Engineer: The target is a probable Fe(2+)-trafficking protein from Pseudomonadota: MARMVHCIKLNKEAEGLDFPPLPGDLGKKIWQNVSKEAWAGWLKHQTMLINENRLNMADPRARQYLIKQTEKYFFGDGADQAAGYVPPPAA

The starting design is an 81-residue minibinder: NKGMSKEEQIAELLREILDKANHQAFVTLLMIEEIKEKLDEMGSEELKELIEEYEKIFKEMYKELKELINKFLRKVAELEQ

Folding the sequences together gives this model.
Amino acid sequence: MARMVHCIKLNKEAEGLDFPPLPGDLGKKIWQNVSKEAWAGWLKHQTMLINENRLNMADPRARQYLIKQTEKYFFGDGADQAAGYVPPPAA
Amino acid sequence: NKGMSKEEQIAELLREILDKANHQAFVTLLMIEEIKEKLDEMGSEELKELIEEYEKIFKEMYKELKELINKFLRKVAELEQ
């Protein structure tokens, strides 16, 4: 039987993720409260953010941005809809 | 929805693969960064436990990506008949 969660994004019972999709406390919170369907929707949005903002995943600042957007998408007032990332100045 | 053409269905599977591949790379770099940050704080046993937790997450993500790629390849093979 598939693991079921009350998905906070869909506001209904739905099939949950098989494992935390991120390390740490945020990953556990998502695993507990977010369905596979809602997570797939986020991954499409995450790809859009990466492409529209030309994020370099080798840059830890870009990774921190995506973590904040993930948290805002599920637990806050919503993620950026388009190119909202401004990289900090070098050094 | 089931209103998509077969070409659109294959394109959607490819987008899913790319979405998950991007996310897998992102999570791998997050896990490496966290391990590097915690090297000075943790004893070797605690570090082993963290690495094992992250290895489990990586293996599950890889399994899901591999299954999706196999589904994509089967769908493509069906169209070539």
């Amino acid at each position: 039987m598939a693991r079921m969660v009350h998905c906070i994004k869909l506001n209904k019972e739905a099939e949950g993720l098989d494992f935390p999709p991120l390390p740490g406390d945020l990953g556990k919170k998502i695993w507990q409260n977010v369905s596979k369907e809602a997570w797939a929707g986020w991954l499409k949005h995450q790809t859009m953010l990466i492409n529209e903002n030309r994020l370099n995943m080798a840059d830890p600042r870009a990774r921190q941005y995506l973590i904040k957007q993930t948290e805002k998408y599920f637990f806050g007032d919503g993620a950026d809809q388009a190119a909202g990332y401004v990289p900090p100045p070098a050094a | 929805n089931k209103g998509m053409s077969k070409e659109e269905q294959i394109a959607e599977l490819l987008r899913e693969i790319l979405d998950k591949a991007n996310h897998q790379a992102f999570v791998t770099l997050l896990m490496i960064e966290e391990i590097k940050e915690k090297l000075d704080e943790m004893g070797s046993e605690e570090l082993k436990e963290l690495i094992e937790e992250y290895e489990k997450i990586f293996k599950e993500m890889y399994k899901e990506l591999k299954e999706l790629i196999n589904k994509f390849l089967r769908k493509v093979a069906e169209l070539e008949q």

Where do they meet?

Analyst: The binder's first helix lies against target helix residues including L43, Q46, T47 and R63, and loop residues including P23 and M57. Its second helix starts out beside target F19. All structures and outcomes here are predictions, with no measured affinities behind them.

Engineer: If we introduce E33D, in the first helix, should we expect the binder to improve?

Analyst: No, expect no meaningful change. The shorter acid keeps the salt bridge to target R63, while contacts elsewhere shift toward target T47 and I50 and away from Q46 and P23. E33 stays.

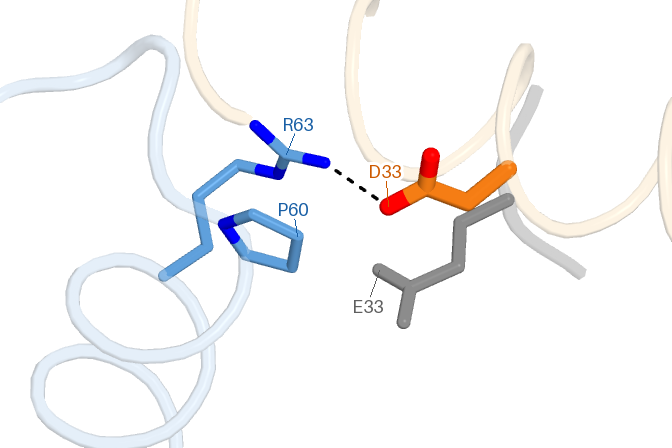
E33D near target P60 and R63, with the old side chain gray, the new one orange and target residues blue. Throughout, dashed lines are the polar contacts of just the one model drawn; a bond that most other predictions lack is treated as absent in the text.

Engineer: Up, down or flat: how does F26D affect binding?

Analyst: Sharply down, in the prediction. Binder F26, in the first helix, rests against target Q46, M57, R63, L66 and I67. With aspartate, no reliable complex emerges, probably because a small charged group suits this largely greasy patch poorly.

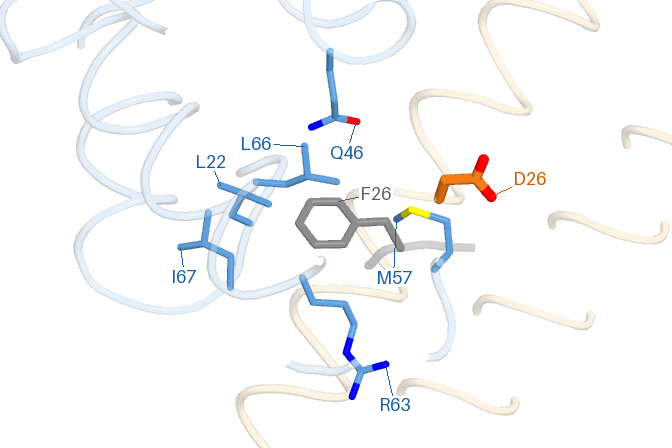
F26D amid target Q46, M57, R63, L66 and I67.

Engineer: Is complex formation favoured or disfavoured by L29E, E33K and E64Y together?

Analyst: Strongly disfavoured, as modelled. Originally, binder L29 meets target M57 and R63, E33 pairs with R63, and second-helix E64 touches target F19 near the like-charged D18. The variant has no dependable placement. Lysine facing arginine could repel, but no single swap can be blamed.

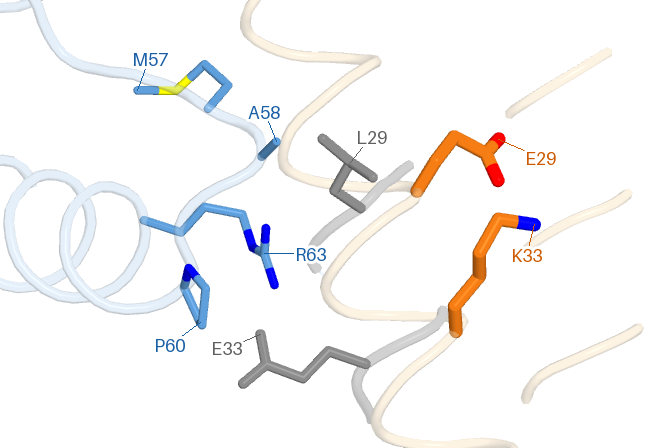
L29E and E33K laid onto the earlier design's pose, near target M57 and R63.

Engineer: Does F26I raise, lower or preserve binding?

Analyst: It is predicted to preserve it. Isoleucine keeps target Q46 and M57 but loses R63, L66 and I67, and binder L30 leaves target P23. An aromatic ring appears dispensable, though F26 stays for now.

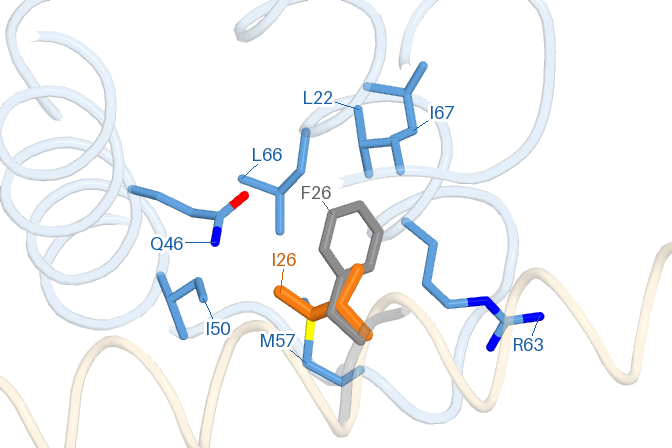
F26I with target Q46, M57, R63, L66 and I67.

Engineer: How would you characterise the impact of F26L on the bound state?

Analyst: The modelled bound state is stabilised. Leucine keeps target M57, R63 and L66 and gives up Q46 and I67, while binder L18 and N22 gain contact with target T47 and I50, respectively. Its shape may let the helix settle better. This becomes the best design so far.

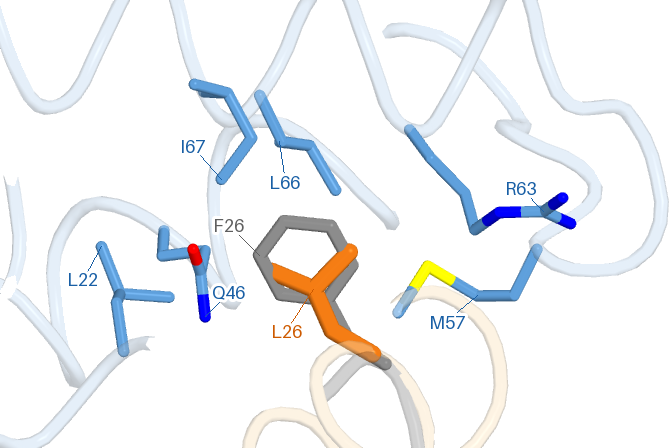
F26L with target Q46, M57, R63, L66 and I67.

Engineer: Should we expect an improvement from L26H, L29A and E33M?

Analyst: No, expect a steep decline. The swaps replace both leucines touching target M57 and R63, plus the acid paired with R63, and the binder's position becomes uncertain. Their separate costs are unknown.

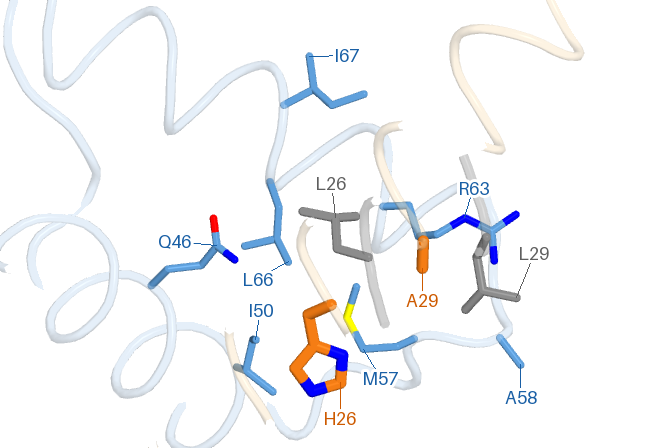
L26H and L29A near target M57, R63 and L66.

Engineer: Up, down or flat for H23F, E33N and E60D?

Analyst: Far down, as predicted. Binder H23 hydrogen-bonds to the backbone of target P21 and lies against L22, W39 and L43; E33 pairs with target R63, and second-helix E60 touches target F19. No convincing complex remains. Losing the hydrogen bond and salt bridge could matter, but this trial cannot separate the swaps.

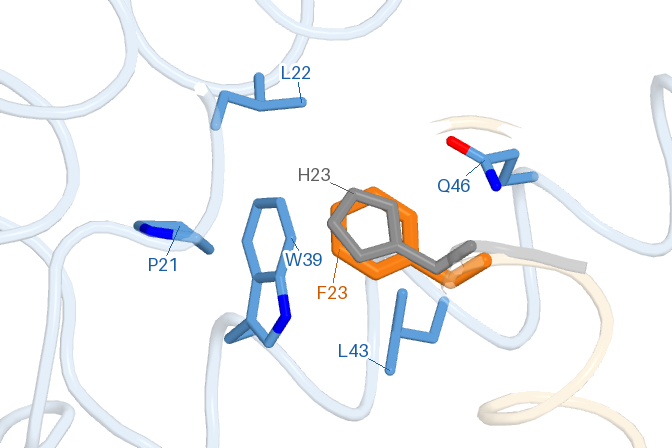
H23F among target P21, L22, W39 and L43.

Engineer: Does D19N, in the first helix, favour or disfavour the complex?

Analyst: Neither; predicted formation is essentially unaffected. Asparagine keeps the contact with target L43 and the hydrogen bond to T47, suggesting the charge is unnecessary. Binder L18 slips off T47, and the swap is not kept.

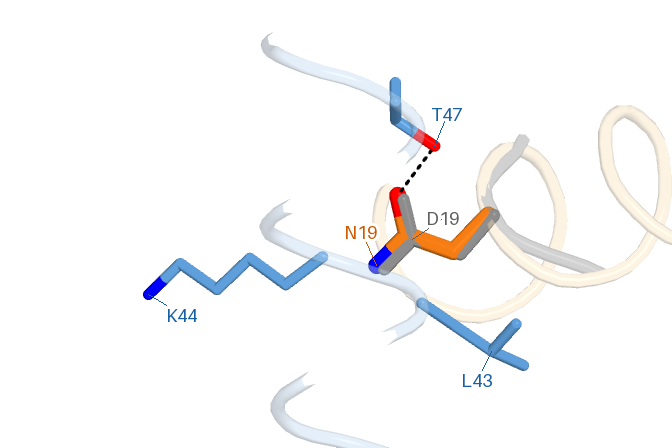
D19N beside target L43, K44 and T47.

Engineer: Does L26N raise, lower or preserve binding?

Analyst: It lowers predicted binding greatly. Leucine's fit against target M57, R63 and L66 gives way to an unresolved placement. Asparagine is neutral yet fares badly like aspartate, so the likely problem is a small polar group where a sizeable hydrophobic one belongs.

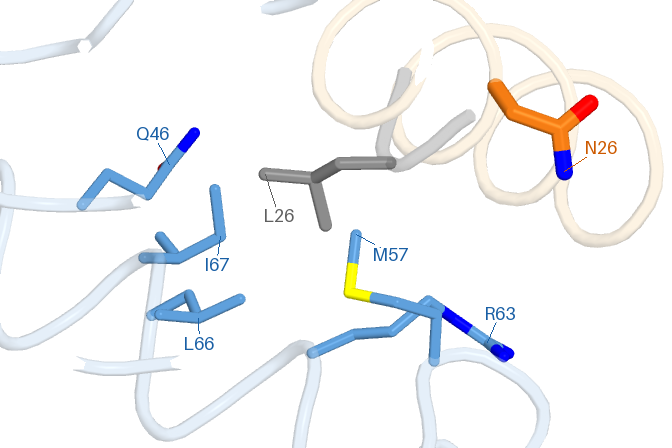
L26N laid onto the earlier design's pose, near target M57, R63 and L66.

Engineer: What does L29N do to the bound state?

Analyst: It is essentially unaltered in the prediction. Asparagine keeps target R63 and loses M57, which binder A25 now touches; binder L18 loses target T47. Position 29 seems more tolerant of polarity than 26. L29 stays.

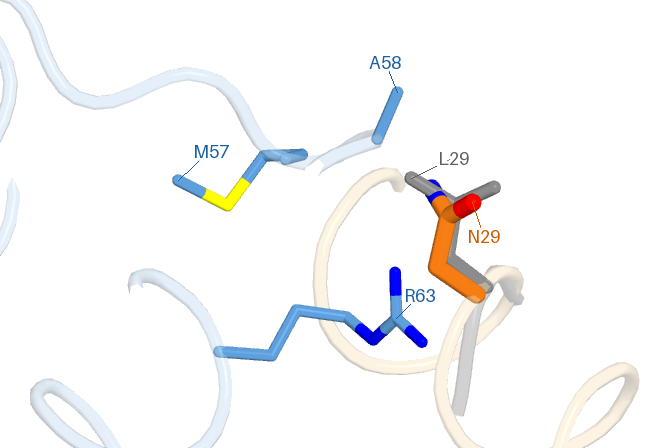
L29N near target M57, A58 and R63.

Engineer: If we introduce M31N, in the first helix, should the binder improve?

Analyst: Yes, improvement is expected. Methionine rests on target P23, whereas asparagine only grazes it, so the contacts don't explain the gain. The swap joins L26 in the best design so far.

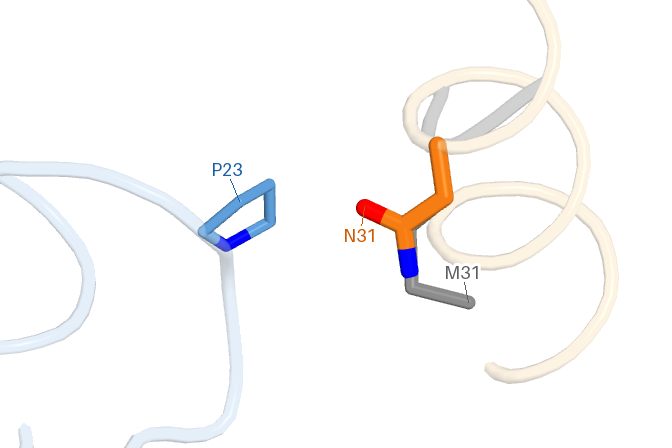
M31N beside target P23.

Engineer: Up, down or flat with L26R, E33L and K59D?

Analyst: The prediction is steeply down. Beforehand, binder L26 touches target M57, R63 and I67, E33 pairs with R63, and second-helix K59 meets target A58. Afterwards, no trustworthy arrangement appears. Adding a positive charge near R63 while removing its acidic partner may be costly, though neither swap is isolated.

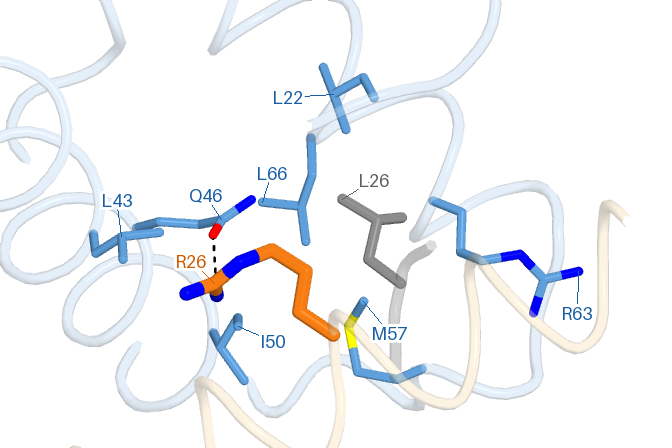
L26R near target Q46, M57, R63 and L66.

Engineer: Is the complex favoured or disfavoured by R15Q?

Analyst: Neither, as modelled. Binder R15, in the first helix, has no lasting target contact, and glutamine merely brushes target T47, consistent with a peripheral position. The swap is not kept.

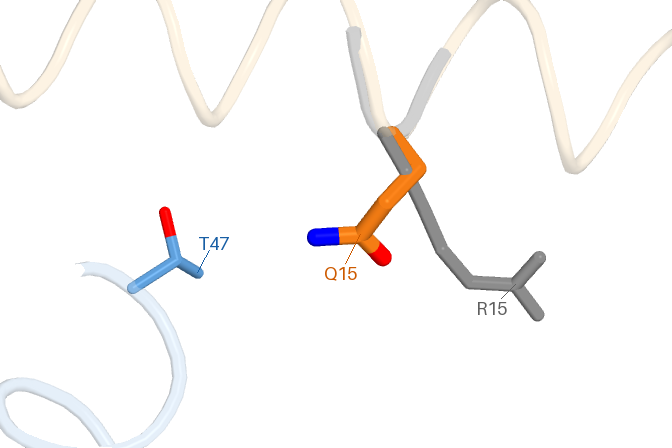
R15Q near target T47.

Engineer: Do D19N, K59I and K63N together raise, lower or preserve binding?

Analyst: They raise predicted binding, and all enter the best design so far. Binder D19 touches target L43 and K44 and hydrogen-bonds to T47; N19 simply rests against T47. On the second helix, I59 keeps lysine's contact with target A58, and N63 skims target N56 where K63 had no steady partner. D19N alone was flat on an earlier design, which hints at the lysine swaps or the combination without settling the credit.

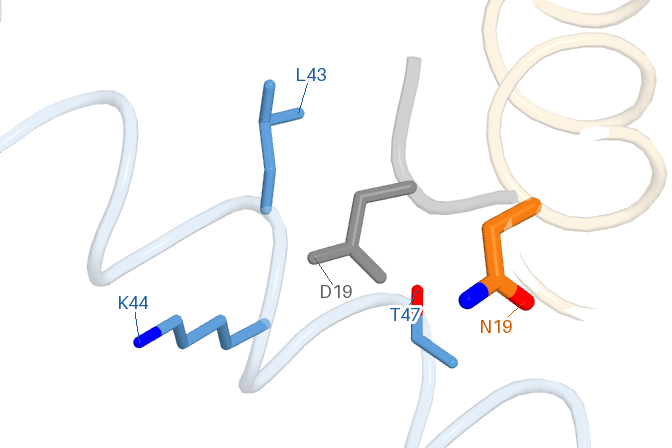
D19N with target L43, K44 and T47.

Engineer: How does L26Y affect the bound state?

Analyst: Its computed stability is about the same. Tyrosine keeps target M57, R63 and L66 and adds L22 and Q46. Binder L30 also reaches target R63, and binder K66 hydrogen-bonds to target N56. The patch seems to accept a large ring, but the extra contact brings no clear gain, so L26 stays.

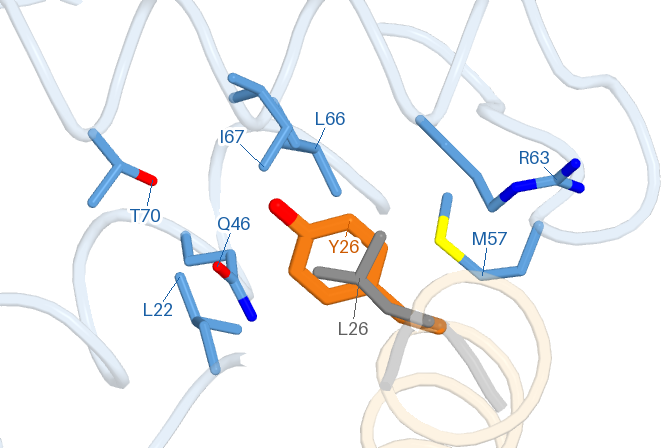
L26Y among target L22, Q46, M57, R63 and L66.

Engineer: Should we expect N31A to improve the binder?

Analyst: No, expect little change. In this design both asparagine and alanine lie against target P23, and with alanine, binder K66 gains a hydrogen bond to target N56. The amide at 31 appears unnecessary, but N31 stays.

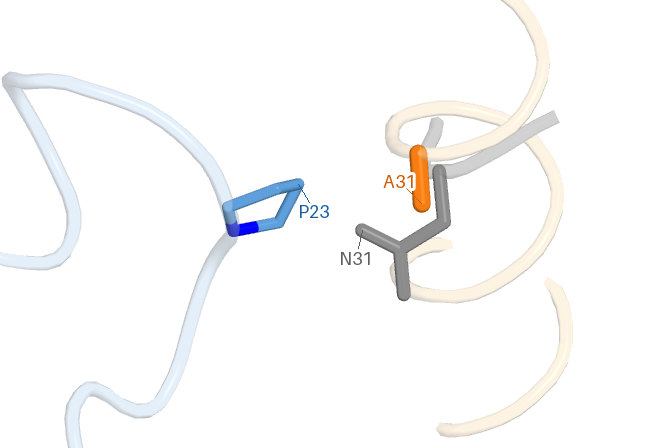
N31A beside target P23.

Engineer: Up, down or flat for R15Q, H23Q and K66V?

Analyst: Up, by prediction, and all are kept. Binder Q23 retains histidine's contact with target L43 and hydrogen bond to Q46 but loses W39. Q15 grazes target N51 where arginine had no steady contact, and second-helix V66 drops lysine's faint touch on target N56. Binder E34 and Y62 gain hydrogen bonds to the backbones of target G24 and M57, respectively, and binder N22 meets M57 as L26 leaves it. R15Q alone was flat earlier, and no one swap can take the credit.

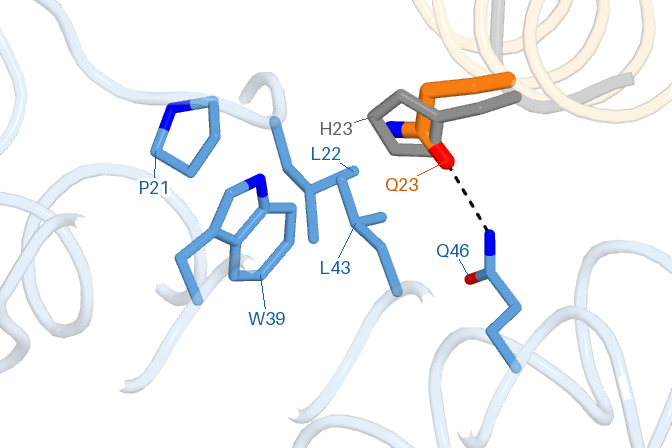
H23Q with target W39, L43 and Q46.

Engineer: Which design comes out best overall?

Analyst: That one, carrying R15Q, D19N, H23Q, F26L, M31N, K59I, K63N and K66V. It is predicted to bind far better than the start, with a confidently modelled interface.

Its sequence is: NKGMSKEEQIAELLQEILNKANQQALVTLLNIEEIKEKLDEMGSEELKELIEEYEKIFIEMYNELVELINKFLRKVAELEQ

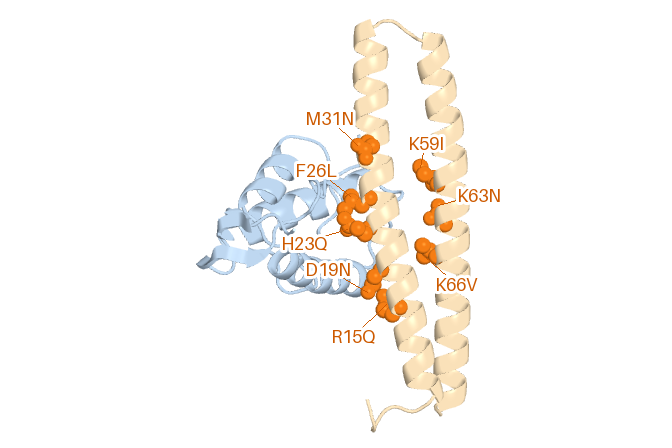
The whole final complex, with the target pale blue, the binder pale orange and side chains that differ from the start as orange spheres.

Engineer: So what does this target want from a binder?

Analyst: The predictions favour a first helix with a sizeable hydrophobic side chain at 26, near target R63. Leucine improves on phenylalanine, and isoleucine and tyrosine are tolerated. An acid at 33, glutamate or aspartate, pairs with R63. Every variant lacking it fares far worse, though each carries other swaps too.

Along that helix, the favoured design uses neutral amides: N19 against target T47, N22 against I50 and M57, and Q23 hydrogen-bonded to Q46. Binder L30 covers target P23 and I67, and E34 bonds to the G24 backbone. Position 29 accepts leucine or asparagine, while at 31 asparagine beats methionine and alanine matches asparagine. On the second helix, I59, Y62 and N63 engage the target's loop at A58, M57 and N56, respectively.

The predictions argue against small polar residues at 26, and against changing 33 to a non-acidic residue alongside other interface swaps. They also give no reason to add bulk merely to gain contacts.